# Designing a minibinder against a MerR-type protein

Our target is a protein from Bacillales that contains a MerR-type helix-turn-helix domain. The site we are looking at spans helices, strands and loops, and mixes hydrophobic side chains with polar groups.

Target sequence: MYTIGEIAKLTNLSIQTLRYYDKIELLKPAFVDETTNYRYYTEAQIYYIDLIKSLKYIGTSLEDIKYAQSLTTEQLVAFLAQQEKIVEQKLRKMKEVQHTLLKTKKQLEDQLNIPSFTEVYERQEEAERLLVVRAKGLTPAYIPTSYFSSMLQTVEREGSVMNSRYGGIFALQRYDSLEALQYDYLFTPLLTERYIEELNPGMDVMRMKDGRYVCIAFIFNAHTYLQEYERLYNYIQQHALVPLSNVYEFYMPMSYSPHEDTQYIVELKLRVE

The binder has 66 residues, forming two helices joined by an acidic loop.

Starting binder: SEAEADEAELQSEFKKFREYLSSSSDDDDDDDDVDKLLKSFLLFILSDMLNFLRSWRRQYRELKRQ

Backbone model:
Amino acid sequence: MYTIGEIAKLTNLSIQTLRYYDKIELLKPAFVDETTNYRYYTEAQIYYIDLIKSLKYIGTSLEDIKYAQSLTTEQLVAFLAQQEKIVEQKLRKMKEVQHTLLKTKKQLEDQLNIPSFTEVYERQEEAERLLVVRAKGLTPAYIPTSYFSSMLQTVEREGSVMNSRYGGIFALQRYDSLEALQYDYLFTPLLTERYIEELNPGMDVMRMKDGRYVCIAFIFNAHTYLQEYERLYNYIQQHALVPLSNVYEFYMPMSYSPHEDTQYIVELKLRVE
Amino acid sequence: SEAEADEAELQSEFKKFREYLSSSSDDDDDDDDVDKLLKSFLLFILSDMLNFLRSWRRQYRELKRQ
């Protein structure tokens, strides 16, 4: 038999912690002297304290820790196997959060590093995954609102990937009017590296390839949109660049503060040789 | 009016998506706070996308009146 002070030293716990375990019925003393009210513990209870500490370390709930104390050794093995699966799920979740954070940070850094507005620039880009939906024949002004919510539902089903950007893909050519500019796809960047198991009809995962990109960025204005696009188009023609992709159009807010009226940055870019 | 029809579509879509998020809730208590935060963020993203579309449609109508 050990006093509460002796077992606290042996288990590297405070006496207050052991009194708390008694109060919440996680671990009750084996004997309480009715004359002195001193708490006494057995050597076997040291093993239970080690189990409690191990389960708390891995984040097991108080209720599950109490349950584990009633198990046979065989039942405890099965219980610990289930805890391993829970820990594996938490690790996968945290790795996903880390990947999402890194990609979001990269997106914001690229936005901050736009060298100038209304002037063509070149940038080496890393590959990027896109969740796309077929939008053939749609123009920017006439996109059905359900296209956006449908993409977000897909993201939510796949573990809630954070996304602050979206856009369209259209052919590199001259356009006589905004109505002539028609999308092939709408997209949102896909921040997860996981395989997407369920896609609606017309949806796919597309990879925007790494490489040399020719870009133009400007504040969205329907009156000047074609003028800005023509600067990109003319730059490619004047420099005899070889297009390797369609035009990717990205929309991003100027400010992410919920308390500010937001203008939108449009970035048009395509891969060249 | 065309502007009123556009606004009605935007409001209807936002309401539908909010209802979708409410009906898709998992009752797992372990993830309750994180789940609420992620759903609030998805609503914000949709609101932002729809606000941008609203801006496009408004400016396009103004352009066509010239």

Every structure and binding outcome here comes from computation, and none from measurement. We compare each variant with the parent, the best design up to that point. Replacements are always in the binder, and residues numbered 90 or above belong to the target.

## Asp48 to His

With Asp48 to His, the binder appears in the model to bind more tightly. In the second helix, the backbone of Asp48 hydrogen-bonds to the target's Tyr166. Histidine instead rests against Pro253 and hydrogen-bonds with Tyr264, which may anchor the helix better. This becomes the parent.

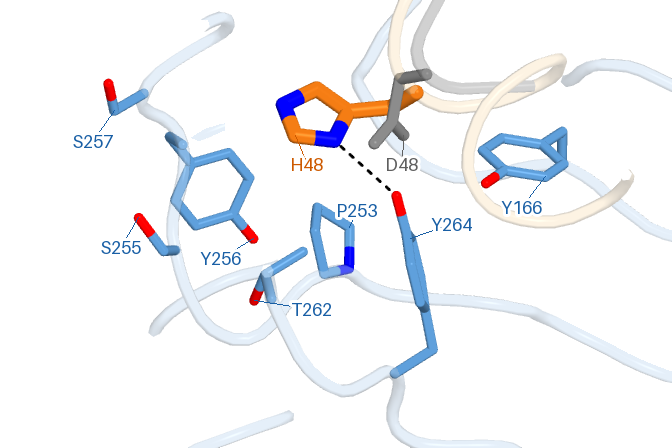
Asp48 to His near Tyr166, Pro253 and Tyr264, with the old side chain gray, the new one orange and target residues blue. These views use one predicted model apiece and draw its polar contacts as dashes; the text follows the consensus of the predictions, so the two can differ.

## Ile45 to Leu

In the Ile45 to Leu variant, the predicted interaction is about preserved. Both side chains touch the target's Leu152, while leucine trades Met162 for Asn163 and Ser164. Either isomer seems to fit, and we keep the parent.

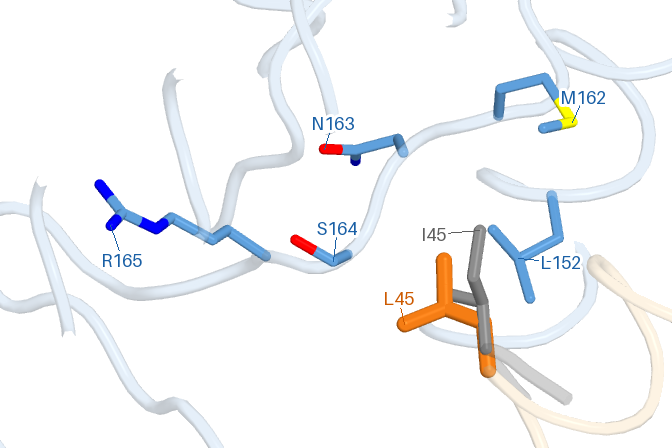
Ile45 to Leu beside Leu152, Met162, Asn163 and Ser164.

## Glu9 to Trp, Leu38 to Ala, Ser55 to Ala

With these replacements applied, modelled binding is greatly reduced. Tryptophan still touches the target's Thr145 but loses glutamate's hydrogen bonds to it. Ala38 gives up leucine's contacts with Val97 and Val161, while position 55 only grazes Phe220 either way. Either loss could be responsible.

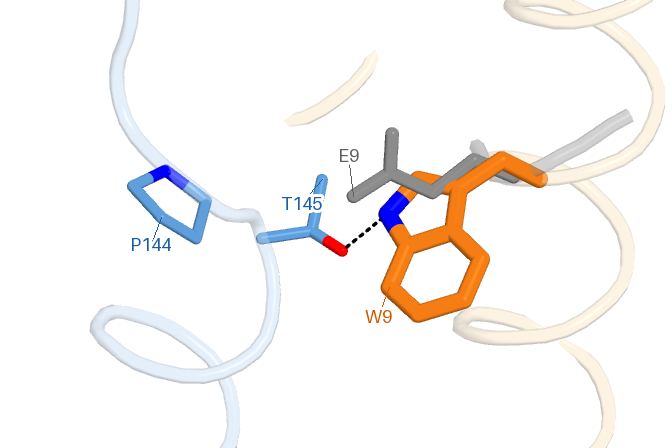
Glu9 to Trp beside Pro144 and Thr145.

## Glu9 to Met, Ser55 to Asn, Arg57 to Tyr

On this prediction, these replacements would make binding much weaker, and the model cannot place the binder reliably. In the parent, Glu9 hydrogen-bonds to Thr145, and Arg57 to the target backbone at Ala141 and Ile143. Losing those polar anchors is a plausible cause, though we cannot separate the changes.

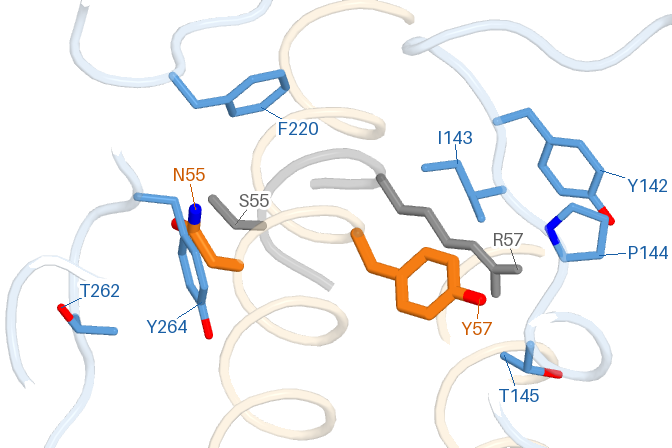
Arg57 to Tyr and Ser55 to Asn, with Ile143, Phe220 and Tyr264.

## His48 to Gln

With His48 to Gln, the binder is predicted to hold on about as tightly. Glutamine keeps the hydrogen bonding with Tyr264 but leaves Pro253, suggesting that the polar contact matters more than the ring. His48 stays.

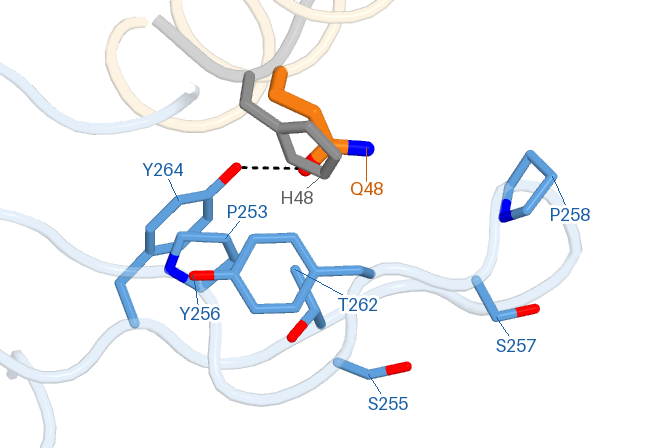
His48 to Gln near Pro253 and Tyr264.

## Asp31 to Ser

In the Asp31 to Ser variant, the computed interaction is essentially preserved. This loop aspartate touches the target's Lys90, whereas serine finds no lasting partner. The contact seems dispensable, and the parent stands.

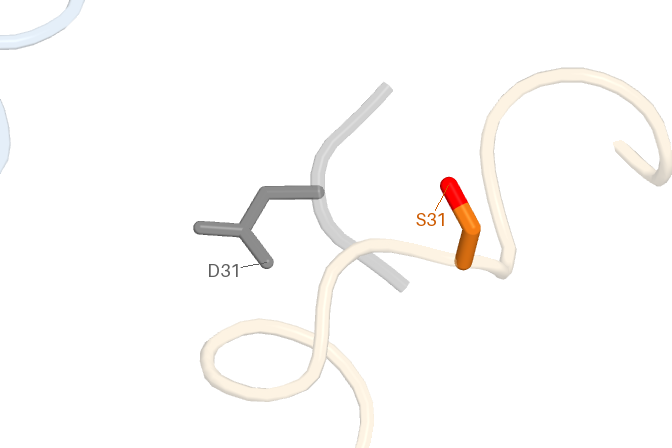
Asp31 to Ser, with the old binder laid onto the new pose and no target residue close enough to draw.

## Arg57 to Asp

With Arg57 to Asp applied, predicted binding is sharply reduced, and no convincing complex emerges. Here we have the position in isolation. Arginine reaches the backbone of Ala141 and Ile143, and a short, negative aspartate presumably cannot replace it as a donor to backbone carbonyls.

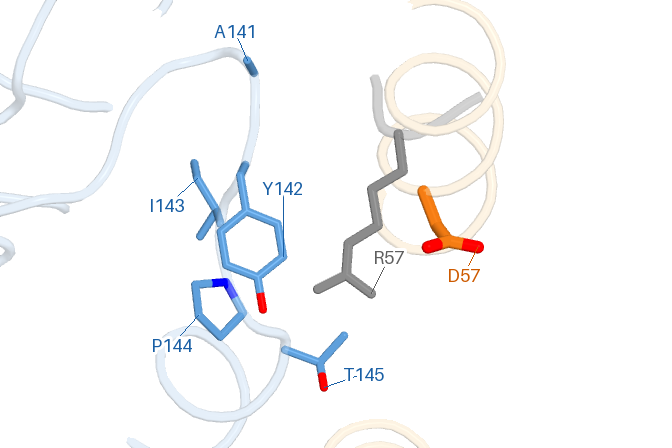
Arg57 to Asp beside the target stretch from Ala141 to Thr145.

## Asp30 to Asn, Leu38 to Ile, Phe44 to Leu

On this prediction, these replacements would leave binding much the same. Isoleucine keeps leucine's contacts with Val97 and Val161. Asn30 loses a marginal contact with Lys90, and Leu44 only brushes Tyr256, where phenylalanine packed. These positions seem to tolerate conservative changes, but none is adopted.

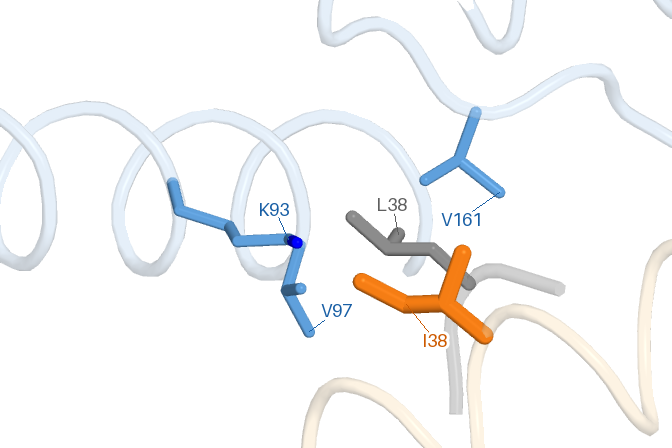
Leu38 to Ile near Lys93, Val97 and Val161.

## Glu13 to Leu, Leu42 to Glu, Leu46 to Met

With these replacements, the binder is expected to bind far less tightly, and its placement is uncertain. In the parent, Glu13 hydrogen-bonds to Thr145 and Ser149, Leu42 lies against Leu152 and Glu156, and Leu46 covers Phe148, Ser149 and Leu152. A new negative charge beside the target's Glu156 is one suspect.

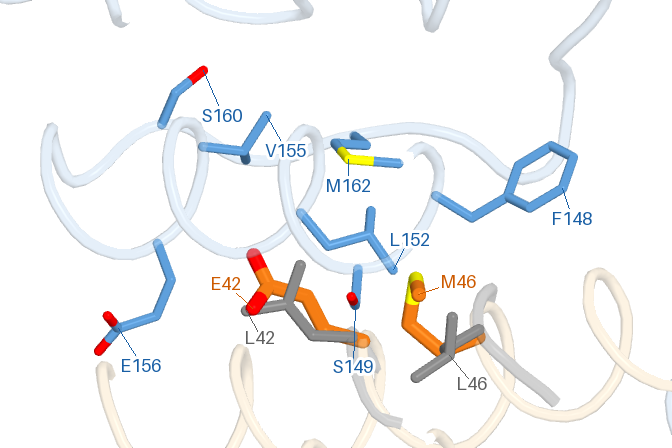
Leu42 to Glu and Leu46 to Met near Phe148, Leu152 and Glu156, with the variant laid onto the earlier design's pose.

## Leu21 to His, Met49 to Phe, Phe52 to Gln

In this variant, the predicted interaction is severely weakened, with no dependable binding geometry. The parent's Leu21 touches Glu156, Met49 fits against Phe148, Leu152 and Tyr166, and Phe52 meets Phe220, Tyr251 and Tyr264. Stiffening position 49 and making position 52 polar could each disrupt this largely aromatic surface.

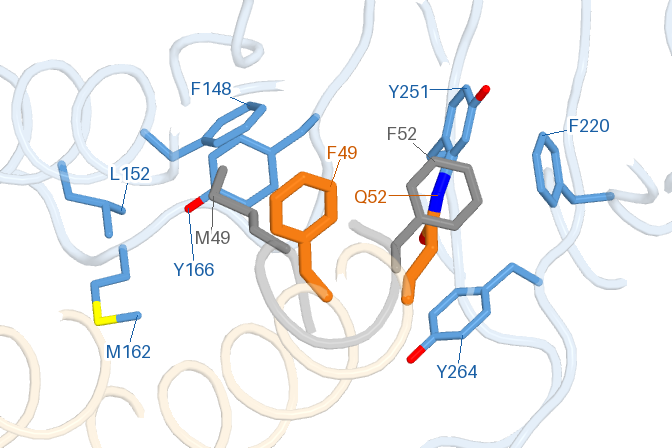
Met49 to Phe and Phe52 to Gln among Phe148, Tyr166, Phe220, Tyr251 and Tyr264.

## Tyr20 to Gln, His48 to Thr

With this pair applied, modelled binding is reduced. Gln20 hydrogen-bonds to Gln153 but loses tyrosine's packing and its bond to Glu156. Thr48 keeps Pro253 but drops the bonding with Tyr264. That fits a role for Tyr264, although either replacement could explain the decline.

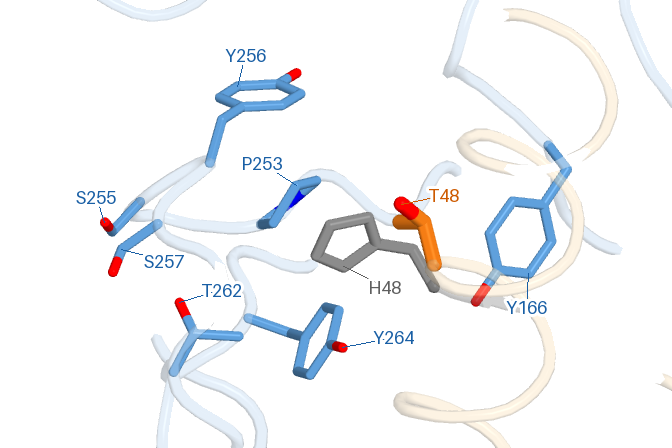
His48 to Thr near Pro253 and Tyr264.

## Gln66 to Arg

On this prediction, Gln66 to Arg would make little difference to binding. The terminal glutamine hardly reaches the target's His223, and arginine makes no persistent contact. We keep the parent.

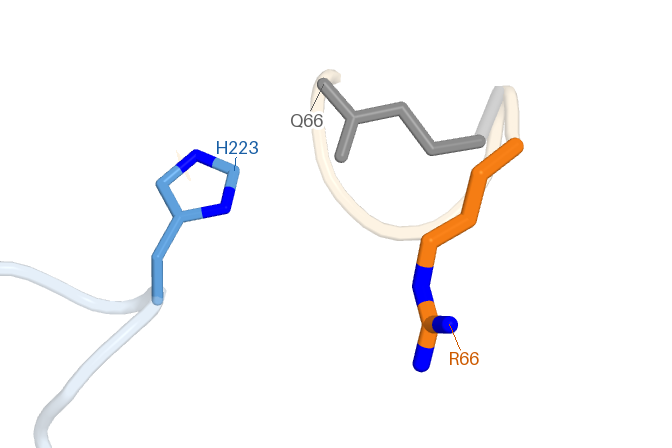
Gln66 to Arg near His223.

## Ile45 to Met, Leu63 to Ile

With these two replacements, the binder appears in the model to bind more tightly. Met45 keeps Leu152 and exchanges Met162 for Asn163, while Ile63 retains Ala222 and His223. Flexible methionine may settle in better, but leucine shifted similarly without a gain, so the contacts leave the cause open. Both go into the new parent.

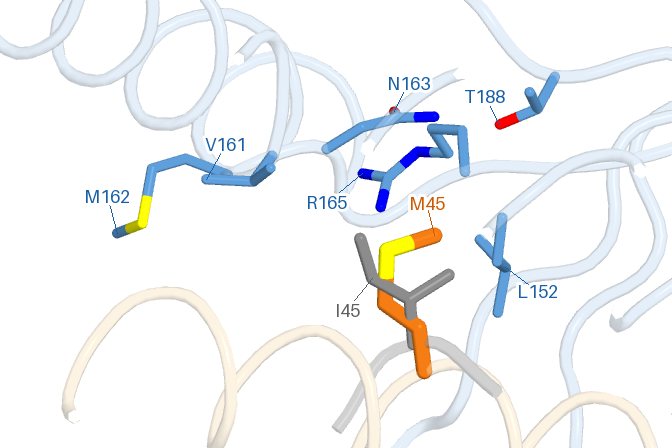
Ile45 to Met near Leu152, Met162 and Asn163.

## Phe17 to Ile

In the Phe17 to Ile variant, the predicted interaction is weakened. Both side chains, in the first helix, touch the target's Ser149, Leu152 and Gln153. The partners alone do not explain the loss, but the broad ring probably covers them more fully.

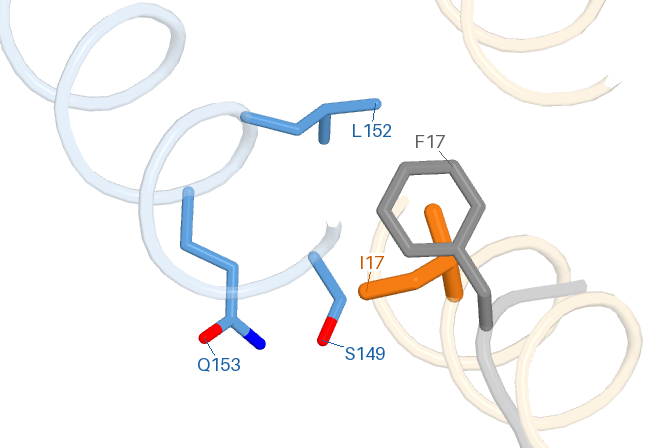
Phe17 to Ile against Ser149, Leu152 and Gln153.

## Glu13 to Thr, Leu53 to Gln, Ser55 to Gln

With these replacements applied, computed binding is enhanced. Thr13 keeps a hydrogen bond to Thr145 while giving up Ser146 and Ser149. Gln53 still touches Phe148, as leucine did, trades Ala141 for Ile143, and hydrogen-bonds to the backbone of Pro140. Gln55 leaves serine's partner Phe220, rests on Tyr264 and bonds to the backbone of Glu260 and Thr262.

Long amide side chains seem well suited to these target loops, though the credit belongs to the set. All three carry forward.

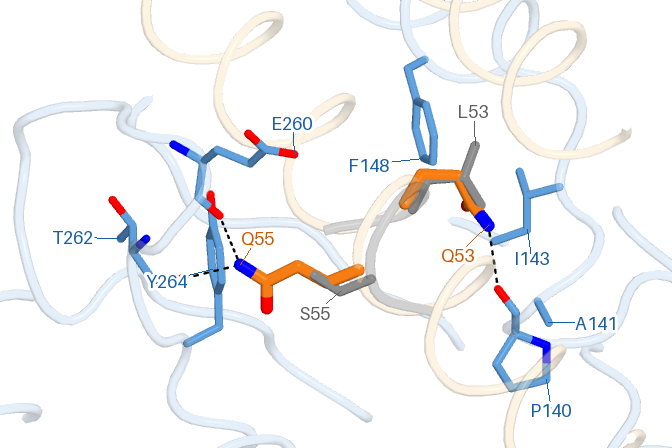
Leu53 to Gln and Ser55 to Gln with Pro140, Phe148, Glu260, Thr262 and Tyr264.

## Phe14 to Tyr, Leu38 to Lys, Asn51 to Asp

On this prediction, these replacements would leave binding roughly unchanged. Position 14 has no stable target partner either way, and Lys38 touches Val161 as leucine does, probably through its aliphatic stem. Asp51 keeps the hydrogen bond to Tyr264 but loses the one to the His259 backbone. The parent stands.

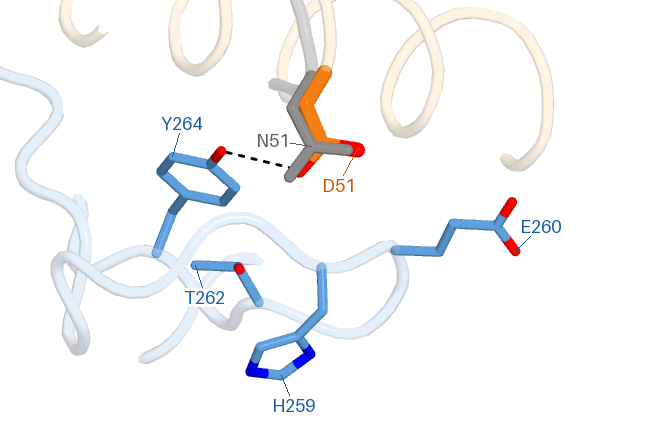
Asn51 to Asp near His259 and Tyr264.

## Phe17 to Val, Trp56 to Val

With both valines, the binder is predicted to bind less tightly. Val17 loses Gln153. Trp56 spans Pro140, Ala141, Leu178, Phe220, Ala222 and Tyr225, whereas valine reaches only Ala141 and Phe220. Both sites are probably underfilled.

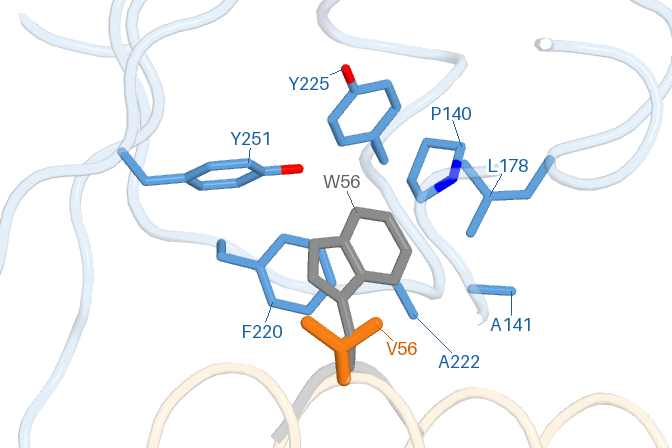
Trp56 to Val among Pro140, Ala141, Leu178, Phe220, Ala222 and Tyr225.

## Glu9 to Ala, Met49 to Phe

In this variant, the modelled interaction is greatly weakened. Alanine loses glutamate's hold on Thr145. Phe49 keeps Phe148 and Tyr166 but trades Leu152 for Thr145. Every variant altering Glu9 or Met49 fares much worse, yet neither position is changed alone.

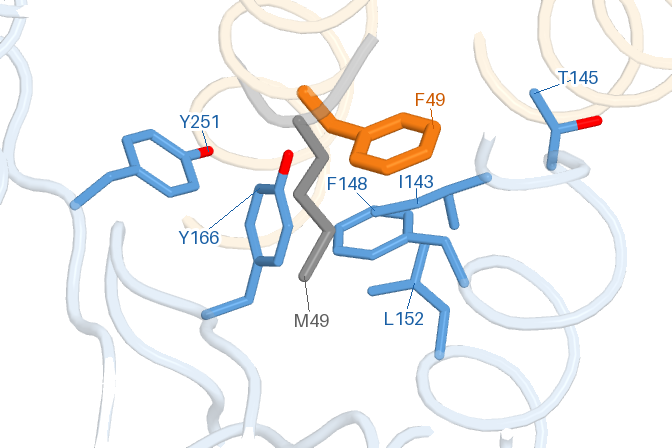
Met49 to Phe near Thr145, Phe148, Leu152 and Tyr166.

## The final design

The best design carries Glu13 to Thr, Ile45 to Met, Asp48 to His, Leu53 to Gln, Ser55 to Gln and Leu63 to Ile. It is predicted to bind far better than the start, with a confidently modelled interface.

Final binder: SEAEADEAELQSTFKKFREYLSSSSDDDDDDDDVDKLLKSFLLFMLSHMLNFQRQWRRQYREIKRQ

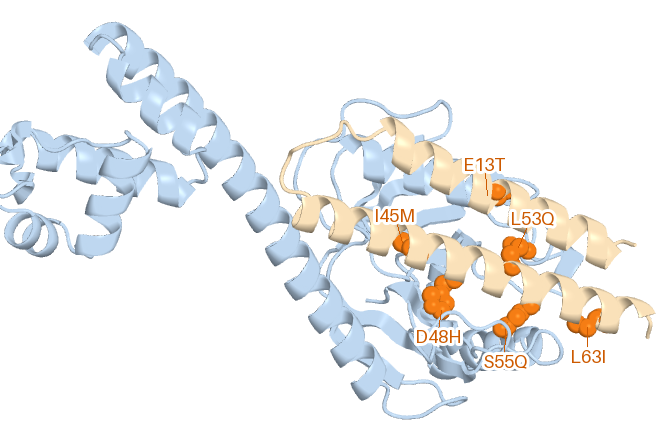
The final complex, with the target pale blue, the binder pale orange and side chains that differ from the start as orange spheres.

## What this target wants

The predictions favor a hydrophobic center. That means the binder's Phe17, Leu42, Met45, Leu46 and Met49 around the target's Phe148 and Leu152, with the large rings of Phe52 and Trp56 near Phe220.

Around that center, they favor polar side chains that reach specific partners: Arg57 for the Ile143 backbone, and histidine or glutamine at 48 for Tyr264. Grouped replacements also point to Glu9 at Thr145, Tyr20 at Glu156, and glutamines at 53 and 55 for loop backbones. Positions 31 and 66 seem to matter little.

The predictions argue most directly against aspartate at 57 and a smaller, branched side chain at 17. More tentatively, they discourage losing Glu9, shrinking Trp56, or placing glutamate at 42, phenylalanine at 49 or a polar residue at 52.